Side-chain edits at a nanobody interface with a bacterial NifU family protein

The target is a bacterial NifU family protein, or possibly one domain of it, with this sequence: MKEQLIDLNDHMATIEQRVLEVLHNVNWMLEAHDSSAELIEVNGNTVIIRCIGACADCETDCVGVAFQERMPDIELILQ

Its site is helical and mixes nonpolar side chains with polar and charged ones. The binder is a nanobody of 116 residues, with this starting sequence: EVQLQASGGGLVQAGGSLRLSCAASRSIEGFLYSGWYRQAPGKQRELVASIFVRGTTYYPDSVKGRFAISRDNAENTVYLQMNSLKPEDTAVYYCNTGDAEDGQFWGQGTQVTVSS

Co-folded model of the target and the binder:
Amino acid sequence: MKEQLIDLNDHMATIEQRVLEVLHNVNWMLEAHDSSAELIEVNGNTVIIRCIGACADCETDCVGVAFQERMPDIELILQ
Amino acid sequence: EVQLQASGGGLVQAGGSLRLSCAASRSIEGFLYSGWYRQAPGKQRELVASIFVRGTTYYPDSVKGRFAISRDNAENTVYLQMNSLKPEDTAVYYCNTGDAEDGQFWGQGTQVTVSS
Repeated sequence: MKEQLIDLNDHMATIEQRVLEVLHNVNWMLEAHDSSAELIEVNGNTVIIRCIGACADCETDCVGVAFQERMPDIELILQ
Repeated sequence: EVQLQASGGGLVQAGGSLRLSCAASRSIEGFLYSGWYRQAPGKQRELVASIFVRGTTYYPDSVKGRFAISRDNAENTVYLQMNSLKPEDTAVYYCNTGDAEDGQFWGQGTQVTVSS
């Protein structure tokens, strides 16, 4: 096994991939409520997600909690 | 892994009420979502009630004011109270629950038939 230094590009790709996986895992619930969530930007540890549809009824409860559980180290901004 | 068992369906006259139960095989406290869906013959499955991890509920207009979802975490059970039932509520009713890691789990259906 080769040990490699972690650089910002590898870190950014890893965060983006994890974000997309979390969004995929909750998409079934969002679609059931005529809603969706879109990744807008990953900037360091800050992740900006735009919620489309009835955000107050479902996205705040489950998208926020999902990221708190799966990616507690990021700063999540829901727009 | 969670196994869900839906029960409480049956035959009821229009205007009547039924309460469906969805019992989970283990704790679902902290799961993102639980919900009830229905499917009539020849139609696509549709959502009829949702309860989210923090207690917010959602209902489509077709059942709003008539159906009420609730959750009893001590009993690991989600309920659907259906009031003022109409023939168009006739369907097989299914429950689900899920989280961000494993997605969703579905129960077996329970038949609800509303006669006019």

Residues are numbered sequentially along each chain, without an antibody numbering scheme. One stretch of the target contributes N25, V26, W28, M29, A32 and H33 to the site, and another contributes C58, E59, D61, C62, V65, A66, E69 and R70. All structures and binding effects described here are computed predictions, and none is an experimental result.

In the starting design, CDR1 places L32 against target C62, V65 and A66, and Y33 against target W28, M29 and H33. The binder also surrounds target H33 with framework L47 and CDR2 residues S50, F52 and Y58, while CDR3 reaches target N25, W28 and R70. Each trial edits the best design so far, called the template, and is compared with it.

Trial 1, Y58->L/G103->E, is expected to reduce affinity greatly. In the template, binder Y58 rests against target H33, and G103 grazes target W28. The variant cannot be placed reliably on the target, so its contacts are unknown. Losing an aromatic neighbour of the histidine could matter, as could replacing a flexible glycine with a charged residue, but the two effects cannot be separated. Neither edit is kept.

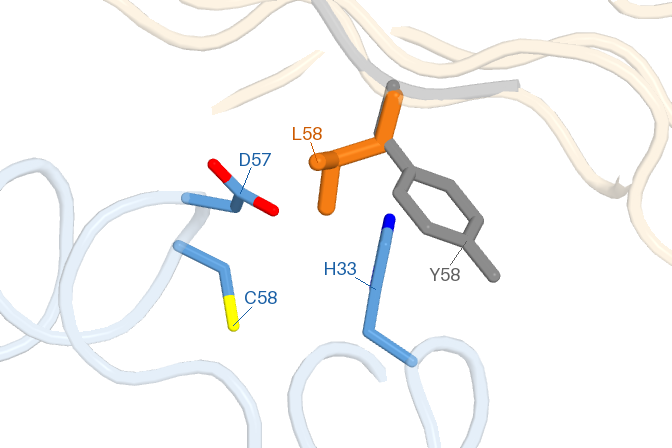
Y58->L is overlaid on the earlier design's pose near target H33, D57 and C58, with the old side chain gray, the new one orange and target residues blue. Only one of the repeated predictions is pictured each time, with dashes for its possible hydrogen bonds; only those that persist from model to model count as bonds in the text.

In trial 2, S50->N is predicted to diminish binding. Both serine and asparagine hydrogen-bond to target H33, but only serine also packs against it. Binder Y33 and L47 lose their contact with that histidine too, and F52 trades target D61 for E59. The larger amide probably disturbs a closely fitted cluster, so preserving the hydrogen bond is not enough. Serine stays.

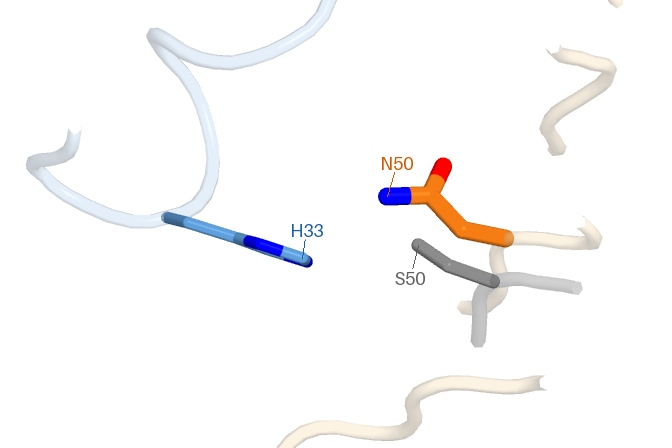
S50->N is shown beside target H33.

Trial 3 makes E101->L, which is predicted to be harmless but brings no gain. The glutamate lightly touches target N25 and R70, and the leucine brushes only R70. Although glutamate could in principle pair with arginine, its charge appears to contribute little here. The template is unchanged.

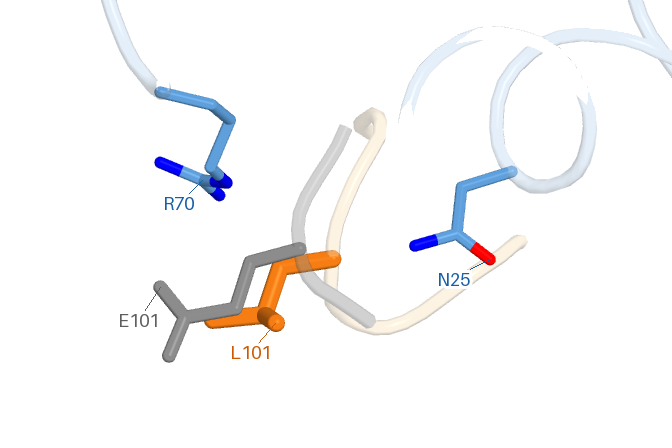
E101->L is shown with target N25 and R70.

G55->P, in trial 4, is expected to leave affinity about the same. The glycine has a marginal contact with target D61, whereas the proline has no lasting partner, and binder F52 loses contact with target C62. CDR2 seems to tolerate a more constrained backbone at this point without profiting from it, and the edit is set aside.

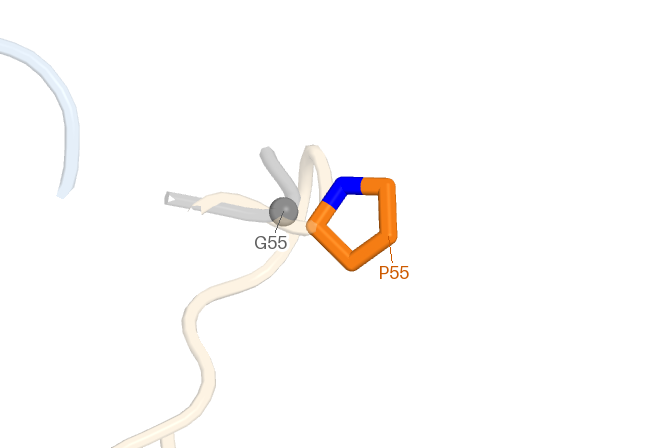
G55->P is shown with no target residue near enough to draw.

Trial 5, G98->R, is predicted to be very harmful. This CDR3 glycine lies just within reach of target W28, and with arginine in its place no dependable binding arrangement emerges. There may be too little room for a long, charged side chain, or the loop may need the backbone freedom of glycine. The template retains G98.

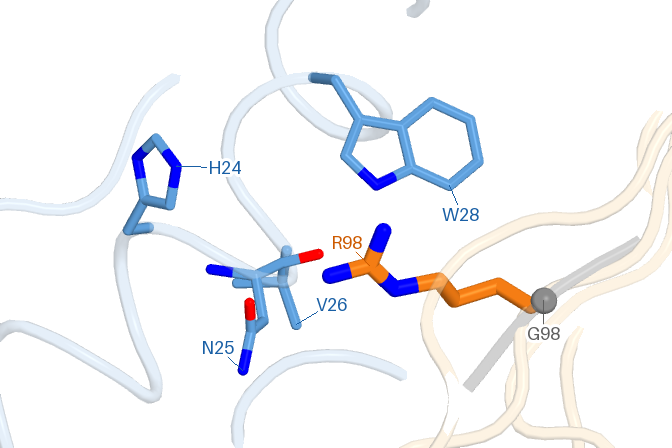
G98->R is shown with target H24, N25, V26 and W28.

For E101->A, in trial 6, predicted binding is essentially unchanged. Alanine skims target N25 and R70 just as glutamate does, which again suggests that the acidic group does little in this template. The edit is not adopted from this trial.

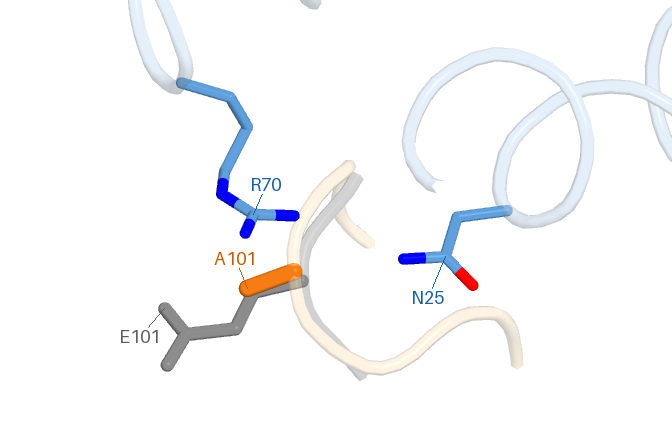
E101->A appears beside target N25 and R70.

Trial 7 introduces T56->S and is expected to enhance affinity. Either residue at this CDR2 position lies against target D57 and hydrogen-bonds to target D61, so the contacts do not explain the gain. Serine keeps the hydroxyl while shedding a methyl group, which might let it settle more easily beside the two aspartates. S56 enters the template.

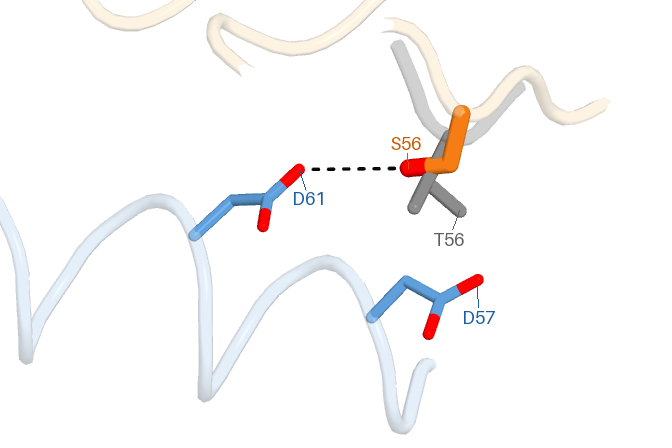
T56->S is shown with target D57 and D61.

In trial 8, Y33->M is predicted to boost binding. Methionine meets the same target residues as tyrosine, namely W28, M29 and H33, and binder L47 gains a contact with target A32. A flexible, nonpolar chain plausibly follows this surface better than a rigid ring and lets the neighbouring framework approach. M33 is carried forward alongside S56.

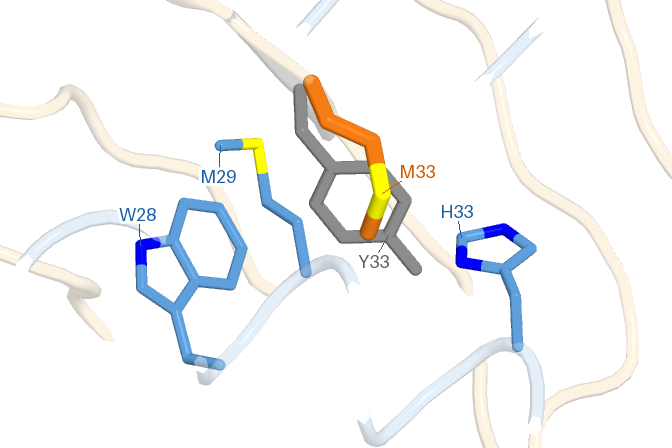
Y33->M is shown against target W28, M29 and H33.

Trial 9, N96->M, has little predicted effect on affinity. At this CDR3 position, methionine turns a glancing contact with target W28 into fuller packing, and binder L32 also reaches the tryptophan. However, binder Y37 parts from target A32. The gains and the loss may offset one another, and asparagine is retained.

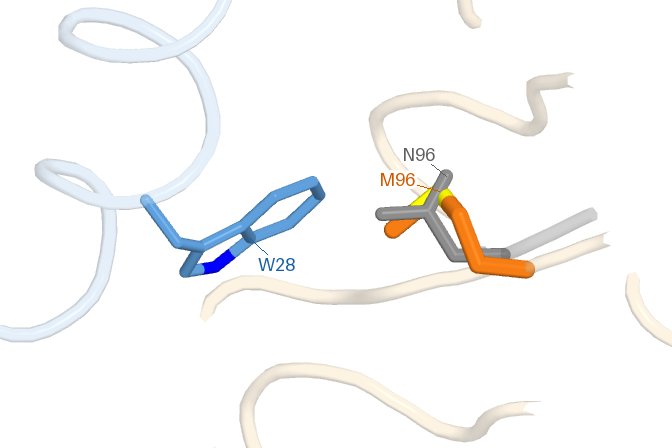
N96->M appears next to target W28.

The edit in trial 10, F52->E, is predicted to be harmful. In the current template, the phenylalanine ring lies against target H33, C58 and C62. Glutamate gives up this packing and brings a negative charge close to target D61. Lost nonpolar contact and repulsion between carboxylates probably both contribute, and F52 stays.

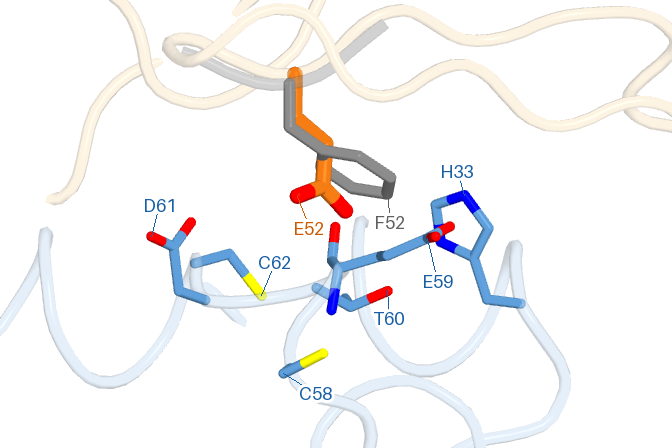
F52->E is shown among target H33, C58, E59, T60, D61 and C62.

With G30->D, trial 11 is expected neither to enhance nor to reduce affinity. The CDR1 glycine only brushes target E69, and the aspartate makes no persistent contact with the target. Binder Y37 also loses its contact with target A32. Position 30 seems too peripheral for the added charge to matter much, and the edit is dropped.

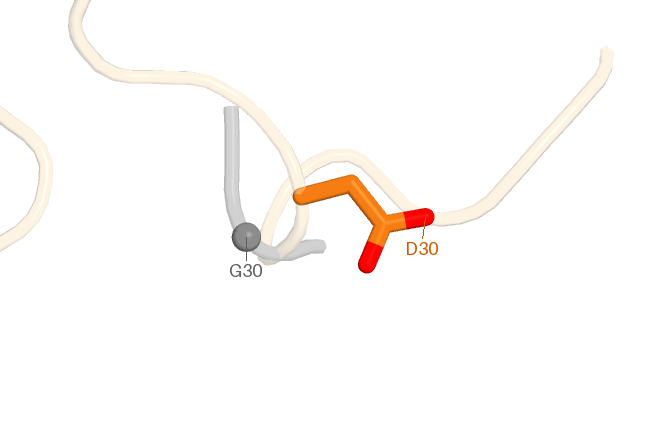
G30->D is shown without target residues, since none lies close enough.

Trial 12 combines R54->T/E101->A and is predicted to be helpful. Binder R54 packs against target D61, whereas threonine only grazes D61 and C62. Alanine preserves the contact with target R70 that E101 makes in this template and adds a backbone hydrogen bond to target N25. Meanwhile, binder L32 loses target V65, and A100 loses its backbone hydrogen bond to target R70. The neutral result for E101->A in trial 6 hints at a role for the threonine or for the combination, but the template has since changed, so neither edit can take sole credit. Both are carried forward.

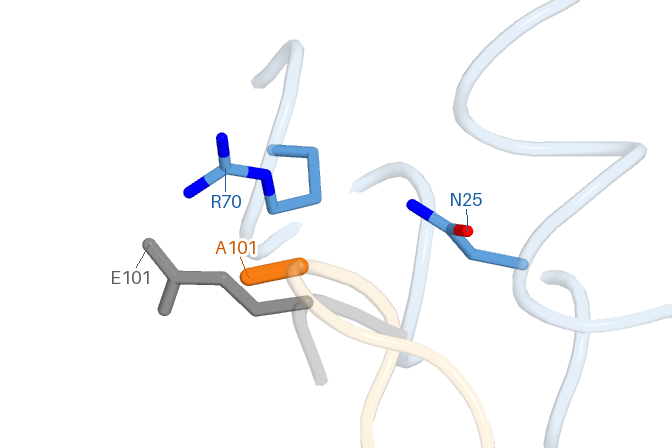
E101->A is shown with target N25 and R70.

In trial 13, T54->S/Y58->G is expected to reduce affinity. Serine lacks even the faint contacts of threonine with target D61 and C62, and glycine removes the ring that lies against target H33. Binder Y37 also separates from target A32. Uncovering the histidine is a plausible cause, although the paired edits leave this unproven. The template keeps T54 and Y58.

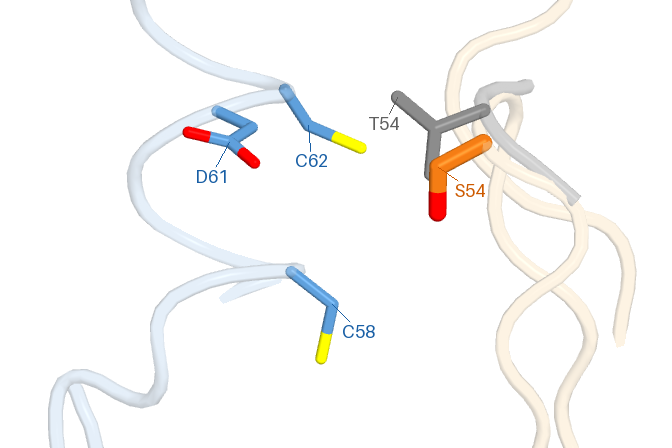
T54->S is shown near target C58, D61 and C62.

A101->V, in trial 14, is predicted to diminish binding. Valine retains the backbone hydrogen bond to target N25 and the packing against R70. Binder L32 even regains target V65, and A100 recovers its backbone bond to target R70, so the contacts do not account for the result. Since leucine is tolerated here in the starting design, size alone is an unlikely explanation, though branching next to the backbone might strain the loop. Alanine remains.

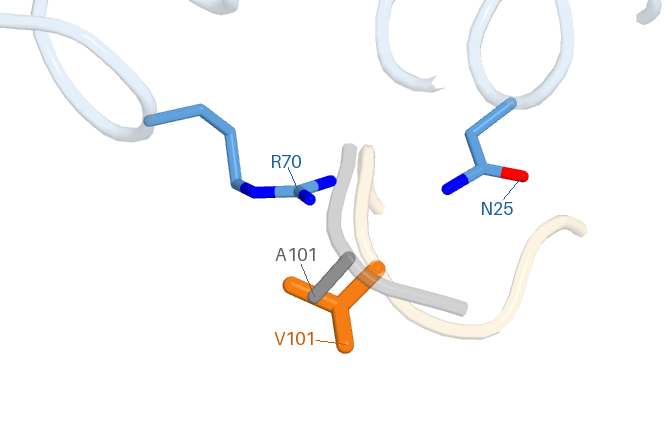
A101->V appears with target N25 and R70.

Trial 15, Y58->R/G103->R, is predicted to be harmless, with no net benefit. R58 maintains the tyrosine's contact with target H33, extends to target A56 and E59, and forms a salt bridge with the latter. R103 has no stable partner, whereas the glycine lightly touches target N25 and W28. Binder L32 exchanges target A66 for W28, M29 and C62, binder Y37 loses target A32, and A100 loses its backbone bond to target N25. The salt bridge thus comes within a broader rearrangement that may cancel its value. Neither edit is adopted.

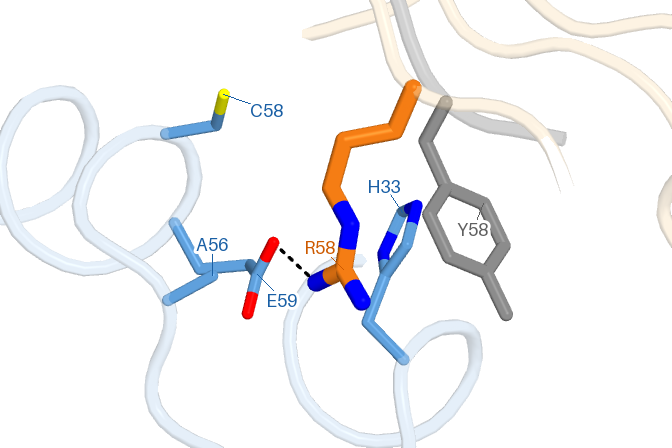
Y58->R is shown with target H33, A56, C58 and E59.

In trial 16, G103->Y/Q104->I is expected to reduce affinity sharply. Isoleucine lies against target W28 as glutamine does, while tyrosine loses the glycine's slight contacts and finds no lasting replacement. Binder A101 loses its backbone hydrogen bond to target N25, and A100 gains one to target R70. These shifts suggest an altered CDR3 conformation, but they do not clearly explain so large a penalty or assign it to either edit. Both are discarded.

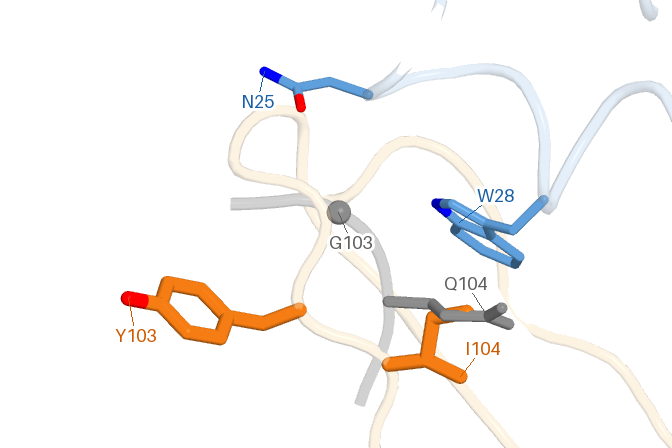
G103->Y/Q104->I is shown beside target N25 and W28.

Trial 17 makes Q104->E, and predicted binding stays about level. Glutamate has nearly the shape of glutamine and likewise rests against target W28, which suggests that this contact is fairly indifferent to charge. The template keeps Q104.

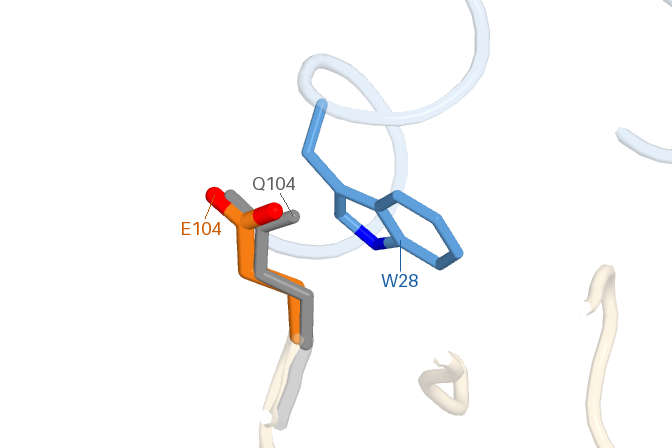
Q104->E is shown against target W28.

The best design overall carries Y33->M/R54->T/T56->S/E101->A, which together are expected to enhance affinity greatly over the start, and its interface is modelled with confidence. Its sequence is: EVQLQASGGGLVQAGGSLRLSCAASRSIEGFLMSGWYRQAPGKQRELVASIFVTGSTYYPDSVKGRFAISRDNAENTVYLQMNSLKPEDTAVYYCNTGDAADGQFWGQGTQVTVSS

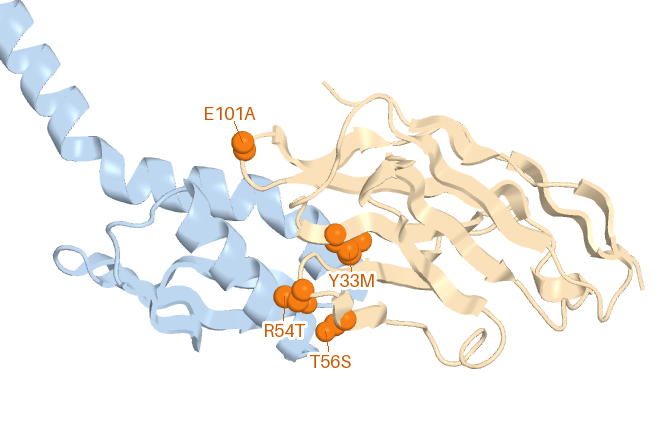
The whole final complex is shown with the target pale blue, the binder pale orange and the side chains that differ from the start as orange spheres.

The predictions favor a binder that fits closely around target W28, M29 and H33. On the binder, this means flexible, nonpolar methionine at 33, a small hydrogen-bonding serine at 50 and an aromatic ring at 52, supported by framework Y37 and L47 against target A32. Binder position 58 appears to suit a side chain that reaches target H33, as tyrosine and arginine do, although it is edited only in pairs. Nonpolar binder L32 and V53 cover target V26, A66 and V65. Toward the polar parts of the site, the predictions favor small residues: serine at binder position 56, and threonine at 54 together with alanine at 101, whose backbone joins that of A100 in bonding to target N25.

They disfavor an acid at binder position 52 near target D61, asparagine at 50, valine at 101 and especially arginine in place of G98. The pairs Y58->L/G103->E, T54->S/Y58->G and G103->Y/Q104->I are also predicted to be harmful, with the responsible edits unresolved. Extra contacts, even a salt bridge, do not reliably boost predicted binding at this site, and every edit retained makes a side chain smaller.